# Fitting a minibinder to a UPF0102 protein

The surface this binder covers spans a largely hydrophobic helix face, a neighboring strand and loops, and the C-terminal tail of UPF0102 protein DCL14_05130 from Oscillospiraceae. The 63-residue binder meets it mainly with its fourth strand and its helix. All structures and effects on binding described here come from computation, not experiment.

Target sequence: MTTREIGAQGETFAAQILQEQGMKILSRNYYTPYGEIDLIVLDKGCIAFVEVKTRRTGSVTRPAEAVDRRKRERIIRSAVCYLMEYPVDLQPRFDVFEIVTKKGKTFSVQFYRYIINAYEVTNDESF

Starting binder: MKVYKYDLEGREVEFYVEEGEEYNEILAVLEGRPILDIPVPRSKDDEEKVLRVKRIIRLLLRR

The predicted pose of the binder on its target:
């Protein structure tokens, strides 16, 4: 199974979990000149821009909320693009959905972690 | 190039709009610091687009 196939299955898994939790999927793989947003969802008065990360068990653990500055800027700019195209009166939020898979040839989830507000826009950042 | 100045919840925000053929480039500057540079489709009312970007920025920076 290729890296691309694993990523696509991770995004599908994340979407299913968020729907089961009562969220509405607005968009999958939203493309902009700055890049791609994996999932955009409605969650009770918020519009959440979700990054899906998939990694295998046994790798060195990193904080799932750790999104580097350059990637945060890309995602925030892409979120502005979405909100200009689809105006909503909802609070934006930036989330991370982390998936840890078992070793092997097939996609098999060991556990997942959904991190709400994994990062915020601050006054000292450029988008 | 057009410049629009507003108060954003007690902070000075400026928008610099440079016209293109299909898109305008909007640069948002918050208290002298550039925070966002984004293309928007051209329209007859540039300020309407600026005000929409300002509203989005307010939501993103909500304390």
């Amino acid at each position: 199974m290729t890296t691309r196939e694993i990523g696509a299955q991770g995004e599908t898994f994340a979407a299913q979990i968020l729907q089961e939790q009562g969220m509405k999927i607005l968009s999958r793989n939203y493309y902009t000149p700055y890049g791609e947003i994996d999932l955009i969802v409605l969650d009770k008065g918020c519009i959440a821009f979700v990054e899906v990360k998939t990694r295998r068990t046994g790798s060195v653990t990193r904080p799932a909320e750790a999104v580097d500055r350059r990637k945060r800027e890309r995602i925030i700019r892409s979120a502005v693009c979405y909100l200009m195209e689809y105006p909503v009166d909802l609070q934006p939020r930036f989330d991370v959905f982390e998936i840890v898979t078992k070793k092997g040839k097939t996609f098999s989830v060991q556990f997942y972690r959904y991190i709400i507000n994994a990062y915020e826009v601050t006054n000292d950042e450029s988008f | 190039m057009k410049v629009y100045k507003y108060d954003l919840e007690g902070r000075e925000v400026e928008f610099y709009v440079e016209e293109g053929e299909e898109y305008n480039e909007i640069l948002a500057v918050l208290e002298g610091r550039p925070i966002l540079d984004i293309p928007v489709p051209r329209s007859k009312d540039d300020e309407e687009k600026v005000l929409r970007v300002k509203r989005i920025i307010r939501l993103l920076l909500r304390r």

Each step makes one or two substitutions in the working design, meaning the best binder so far.

## The helix face and the adjoining strand

Step 1, Val53Leu, is predicted to boost binding. Both side chains reach from the binder's helix to target Met84, so the partner is unchanged, but the longer leucine may fit that flexible, nonpolar side chain better. Leu53 joins the working design.

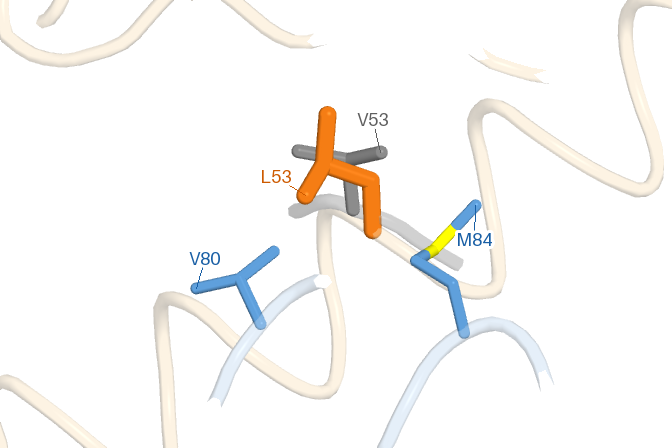
Val53Leu near target Val80 and Met84, with the old side chain gray, the new one orange and target residues blue. Throughout, dashed lines are the polar contacts of just the one model drawn; the description keeps to bonds found in a majority of the models.

Step 2 pairs Pro39Trp with Ile56Met, and predicted affinity falls sharply. On the binder's strand, position 39 trades packing against target Tyr34 for a backbone hydrogen bond to it. On the helix, position 56 keeps target Leu83 and Met84 but loses Val80. Either loss of packing could matter, and neither substitution is kept.

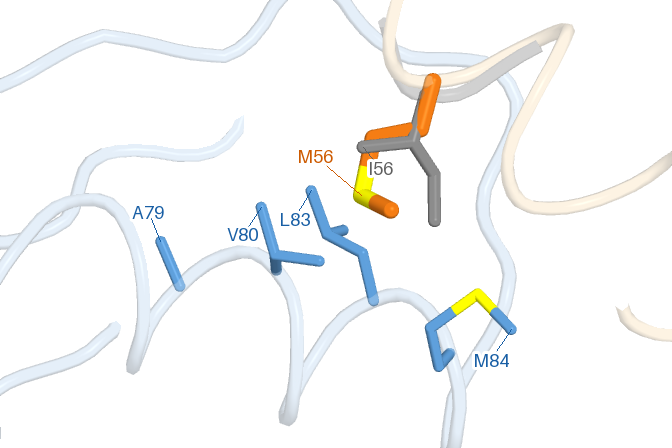
Ile56Met beside target Val80, Leu83 and Met84.

## Around the target's tail

Step 3, Ile35Met with Leu61Phe, is computed to be unfavorable. Strand position 35 retains its backbone pairing with target Phe127, while Phe61 presses against target Val121, Thr122 and Asn123, which leucine only grazes. Meanwhile, binder Arg11 loses its hydrogen bond to target Asn123, and binder Leu60 loses target Val121 and Phe127. The bulky ring may displace the tail, though this step cannot separate the two substitutions.

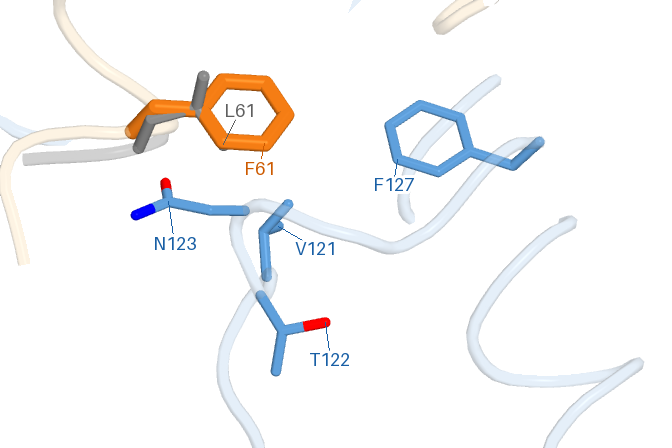
Leu61Phe with target Val121, Thr122, Asn123 and Phe127.

In step 4, Leu61Pro with Arg62Tyr is predicted to diminish binding greatly. Pro61, like leucine, makes only glancing contacts. Binder Tyr62 reaches target Val121, and binder Arg63 gains a backbone hydrogen bond to target Asn123. However, binder Arg11 loses that same asparagine, and binder Ile35 and Leu60 both lose target Phe127. Proline lacks an amide hydrogen and may distort the end of the helix, but the tyrosine could share the blame.

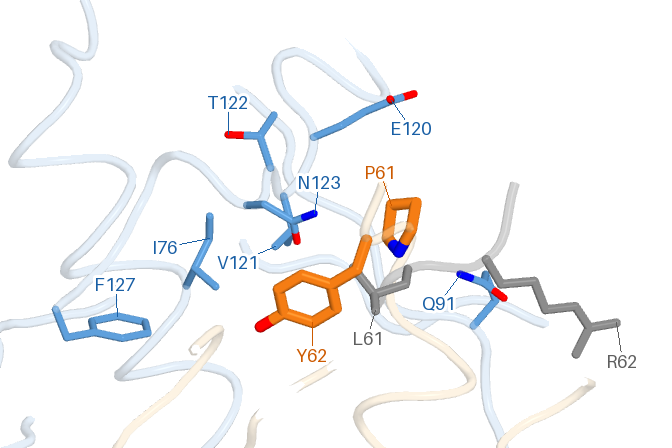
Leu61Pro and Arg62Tyr near target Gln91, Glu120, Val121 and Phe127.

Step 5, Ile35Val, leaves predicted affinity about level and is not carried forward. The backbone hydrogen bond with target Phe127 survives, and binder Asp37 gains one to target Tyr34. A residue that works through its backbone can plausibly spare a carbon from its side chain.

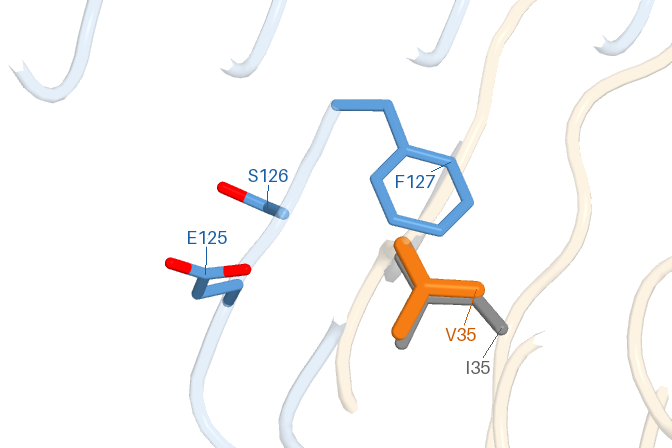
Ile35Val alongside target Glu125, Ser126 and Phe127.

Step 6 combines Ile35Val with Leu53Ile and is computed to be strongly unfavorable. Val35 still pairs with target Phe127 and Ile53 still touches target Met84, but binder Val40 loses that methionine and binder Arg52 loses target Pro87. Since Ile35Val alone is neutral, suspicion falls on Ile53. Like the original valine, it branches close to the backbone, which may suit this helical site less well than leucine's shape.

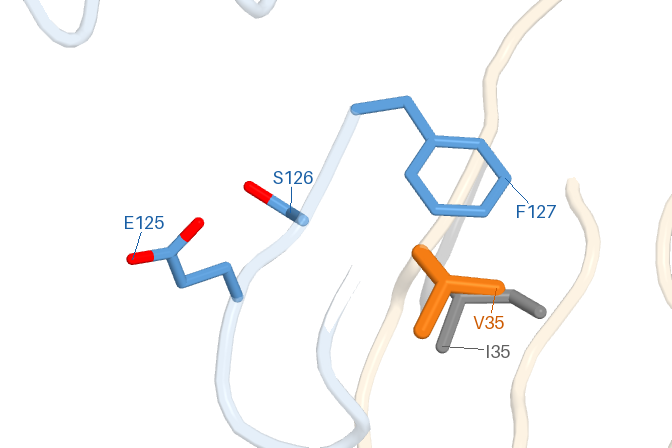
Ile35Val, one of this pair, with target Glu125, Ser126 and Phe127.

## The rim and the hydrophobic center

With step 7, Asp37Ser, predicted binding is essentially unchanged. Aspartate only brushes target Tyr34 and Arg77, so its charge probably contributes little. Serine makes a backbone hydrogen bond to that tyrosine, while binder Val40 loses target Met84. Asp37 stays.

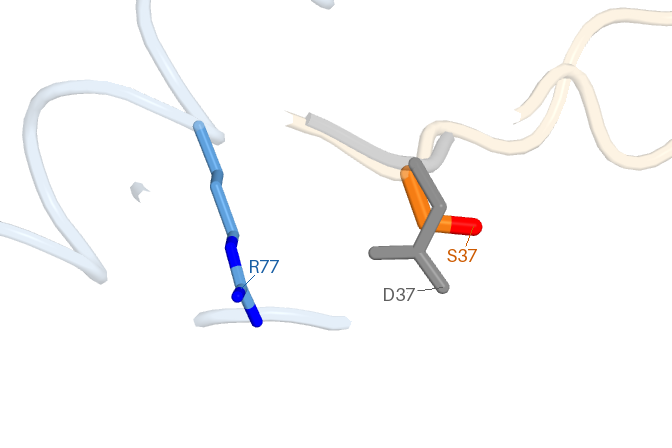
Asp37Ser near target Arg77.

Step 8, Arg62Lys, is computed to be neutral. Both residues sit in the binder's terminal loop and hardly reach target Gln91. Exchanging one positive side chain for another apparently matters little here, and arginine remains.

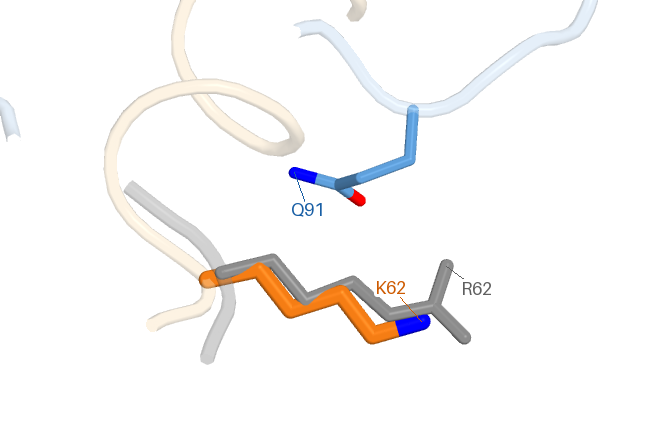
Arg62Lys beside target Gln91.

At step 9, Leu60Ala, predicted affinity falls steeply. Leucine nestles among target Pro92, Phe94, Val121 and Phe127, whereas alanine merely skims target Gln91, Pro92 and Val121. Binder Ile56 also loses target Val80, and a new contact between binder Leu59 and target Asp89 does not compensate. The small methyl group probably leaves a cavity where the target's strand and tail meet.

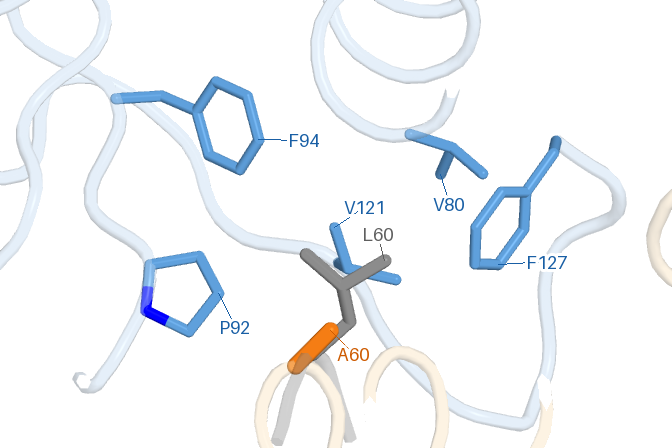
Leu60Ala among target Val80, Pro92, Phe94, Val121 and Phe127.

## The binder's strand and its helical neighbors

Step 10, Ile35Met alone, has no clear effect on predicted affinity and is set aside. Methionine keeps the backbone bond to target Phe127 and adds packing against it, while binder Ile38 gains target Met84. Binder Leu60 loses the phenylalanine, perhaps cancelling those gains. This points to Leu61Phe, alone or in combination, as the liability in step 3.

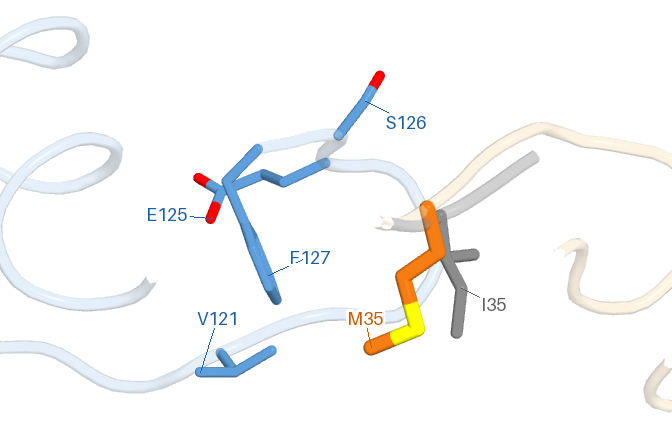
Ile35Met with target Val121, Glu125, Ser126 and Phe127.

Step 11 makes Pro39Ile, and predicted affinity rises. Proline's packing against target Tyr34 gives way to a backbone hydrogen bond, and binder Ile38 now rests against that tyrosine. Isoleucine supplies the amide hydrogen proline lacks and favors strand geometry, which may explain the gain. Tryptophan also makes the bond in step 2, so its bulk or the accompanying Ile56Met presumably outweighs any benefit there. Ile39 enters the working design.

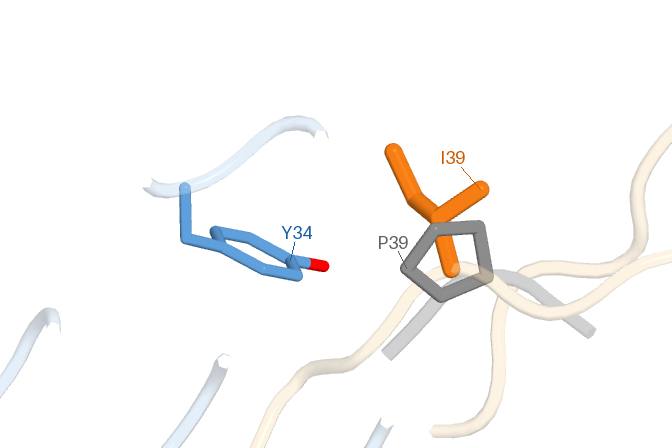
Pro39Ile next to target Tyr34.

Step 12, Lys49Gln, is computed to make little difference, so lysine stays. Both residues lie against target Met84 from the binder's helix, suggesting that the contact relies on their methylene groups more than on charge.

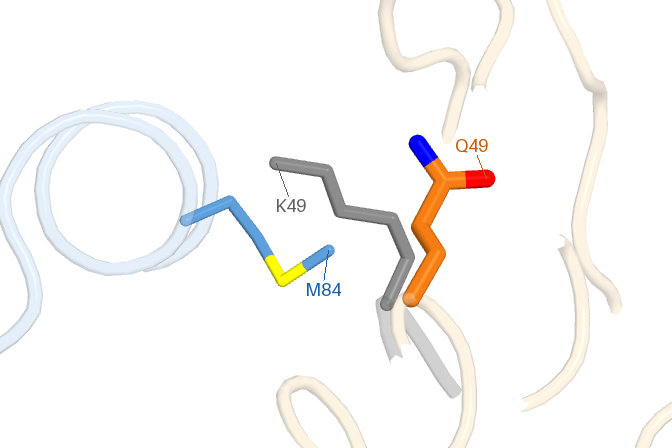
Lys49Gln beside target Met84.

In step 13, Val40Ile with Lys49Gln, predicted affinity holds steady. Ile40 contacts target Met84 as valine does, Gln49 now scarcely reaches it, and binder Arg52 loses target Pro87. Extra bulk at position 40 seems to offer no net benefit, and the pair is dropped.

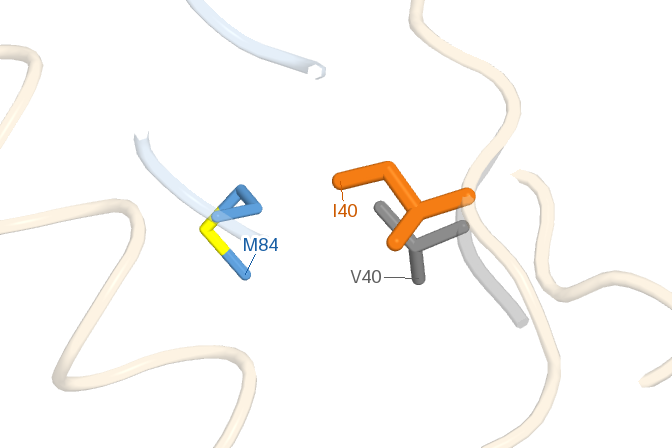
Val40Ile near target Met84.

## The binder's C-terminal end

Step 14, Leu59Thr with Arg63Tyr, is predicted to diminish binding. Threonine preserves the backbone hydrogen bond to target Gln91 and the packing against target Pro92. Position 63 exchanges a salt bridge with target Glu120 for contact with target Gln91, and binder Leu60 loses target Val121. Threonine's low helix propensity or a poor fit of the tyrosine could be responsible.

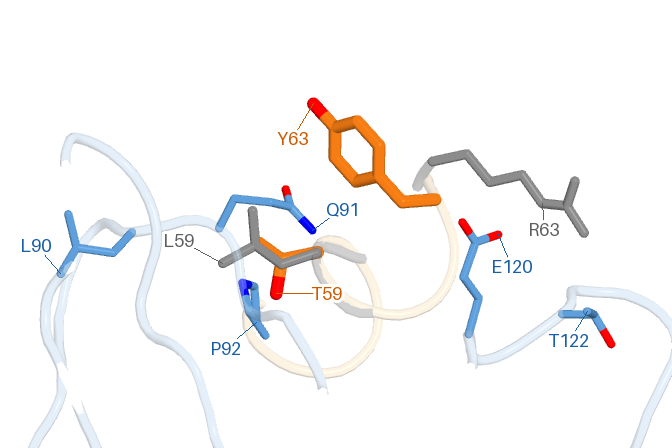
Leu59Thr and Arg63Tyr with target Gln91, Pro92 and Glu120.

Step 15, Leu59Lys, leaves computed binding about the same and is not adopted. Lysine keeps leucine's contacts with target Gln91 and Pro92, adding a salt bridge to target Asp89 and packing against target Leu90. The contacts alone do not explain the flat result, though exposed salt bridges often barely repay the cost of shedding water.

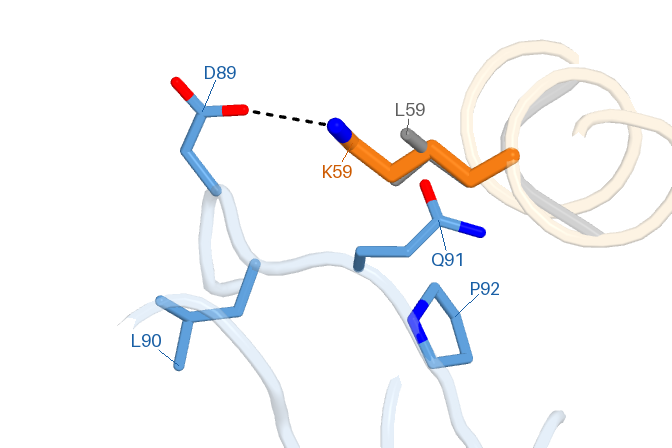
Leu59Lys beside target Asp89, Leu90, Gln91 and Pro92.

Step 16, Leu59Lys with Arg63Pro, is computed to be favorable. Lysine makes the same contacts as in step 15, while proline replaces the salt bridge to target Glu120 with packing against target Glu120 and Thr122. Target Glu125 gains a salt bridge with binder Arg11 and contact with binder Leu61, although binder Arg33 loses target Asn123 and binder Leu60 loses target Val121.

Because Leu59Lys alone is neutral, the proline probably drives the gain, perhaps with the lysine's help. Its compact ring may let the target's tail settle differently. Both substitutions join the working design.

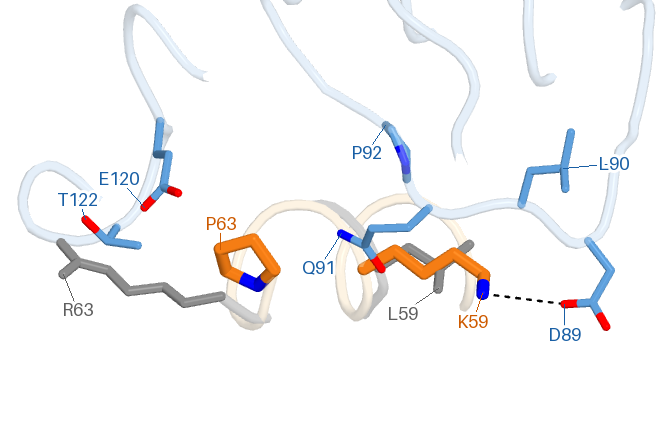
Leu59Lys and Arg63Pro with target Asp89, Pro92, Glu120 and Thr122.

## The middle of the binder's strand

Step 17 pairs Leu36Ile with Asp37Leu, and predicted affinity falls. Ile36 keeps target Val80 and Phe127 and adds Arg77, while Leu37 makes a backbone hydrogen bond to target Tyr34, which aspartate only brushes. Along the tail, binder Pro34 and Leu60 gain contacts, but binder Arg11, Arg33 and Ile57 lose target Glu125, Asp124 and Phe127, respectively. Those losses may outweigh the gains, with neither substitution clearly to blame, and the pair is discarded.

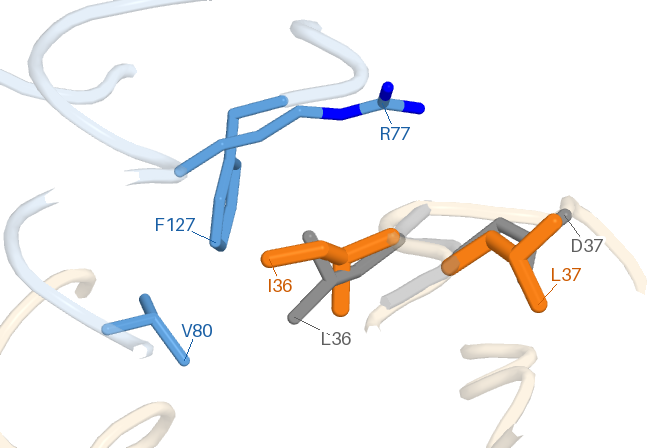
Leu36Ile and Asp37Leu near target Arg77, Val80 and Phe127.

## The interface as a whole

The best design comes from step 16 and carries Pro39Ile, Val53Leu, Leu59Lys and Arg63Pro. Its predicted binding is far better than the starting binder's, and its interface is modelled with confidence.

Final binder: MKVYKYDLEGREVEFYVEEGEEYNEILAVLEGRPILDIIVPRSKDDEEKVLRLKRIIRKLLRP

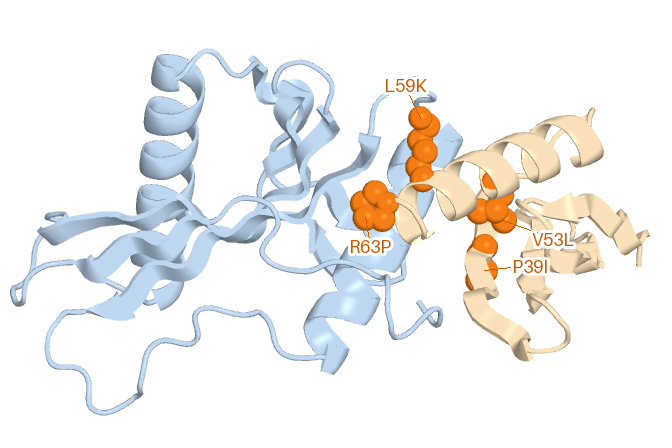
The final complex, with the target pale blue, the binder pale orange and side chains that differ from the start as orange spheres.

The predictions favor a binder that covers two hydrophobic patches. One needs a substantial nonpolar side chain, here Leu60, against target Pro92, Phe94 and Phe127. The other, around target Val80, Leu83 and Met84, is covered by binder Leu36, Ile38, Val40 and Ile56, with leucine preferred to valine or isoleucine at position 53.

Around these patches, the models favor backbone hydrogen bonds from binder Ile39 to target Tyr34 and from position 35 to target Phe127, along with a terminal Pro63 accompanied by Lys59. Binder positions 35, 49 and 62 tolerate the conservative substitutions tried.

The clearest thing to avoid is shrinking Leu60 to alanine. Phenylalanine or proline at 61, methionine at 56, Thr59 with Tyr63, and Ile36 with Leu37 also look risky, though all are tested only in pairs. An added contact does not reliably raise predicted affinity, so weigh each one against what is lost elsewhere, especially along the target's tail.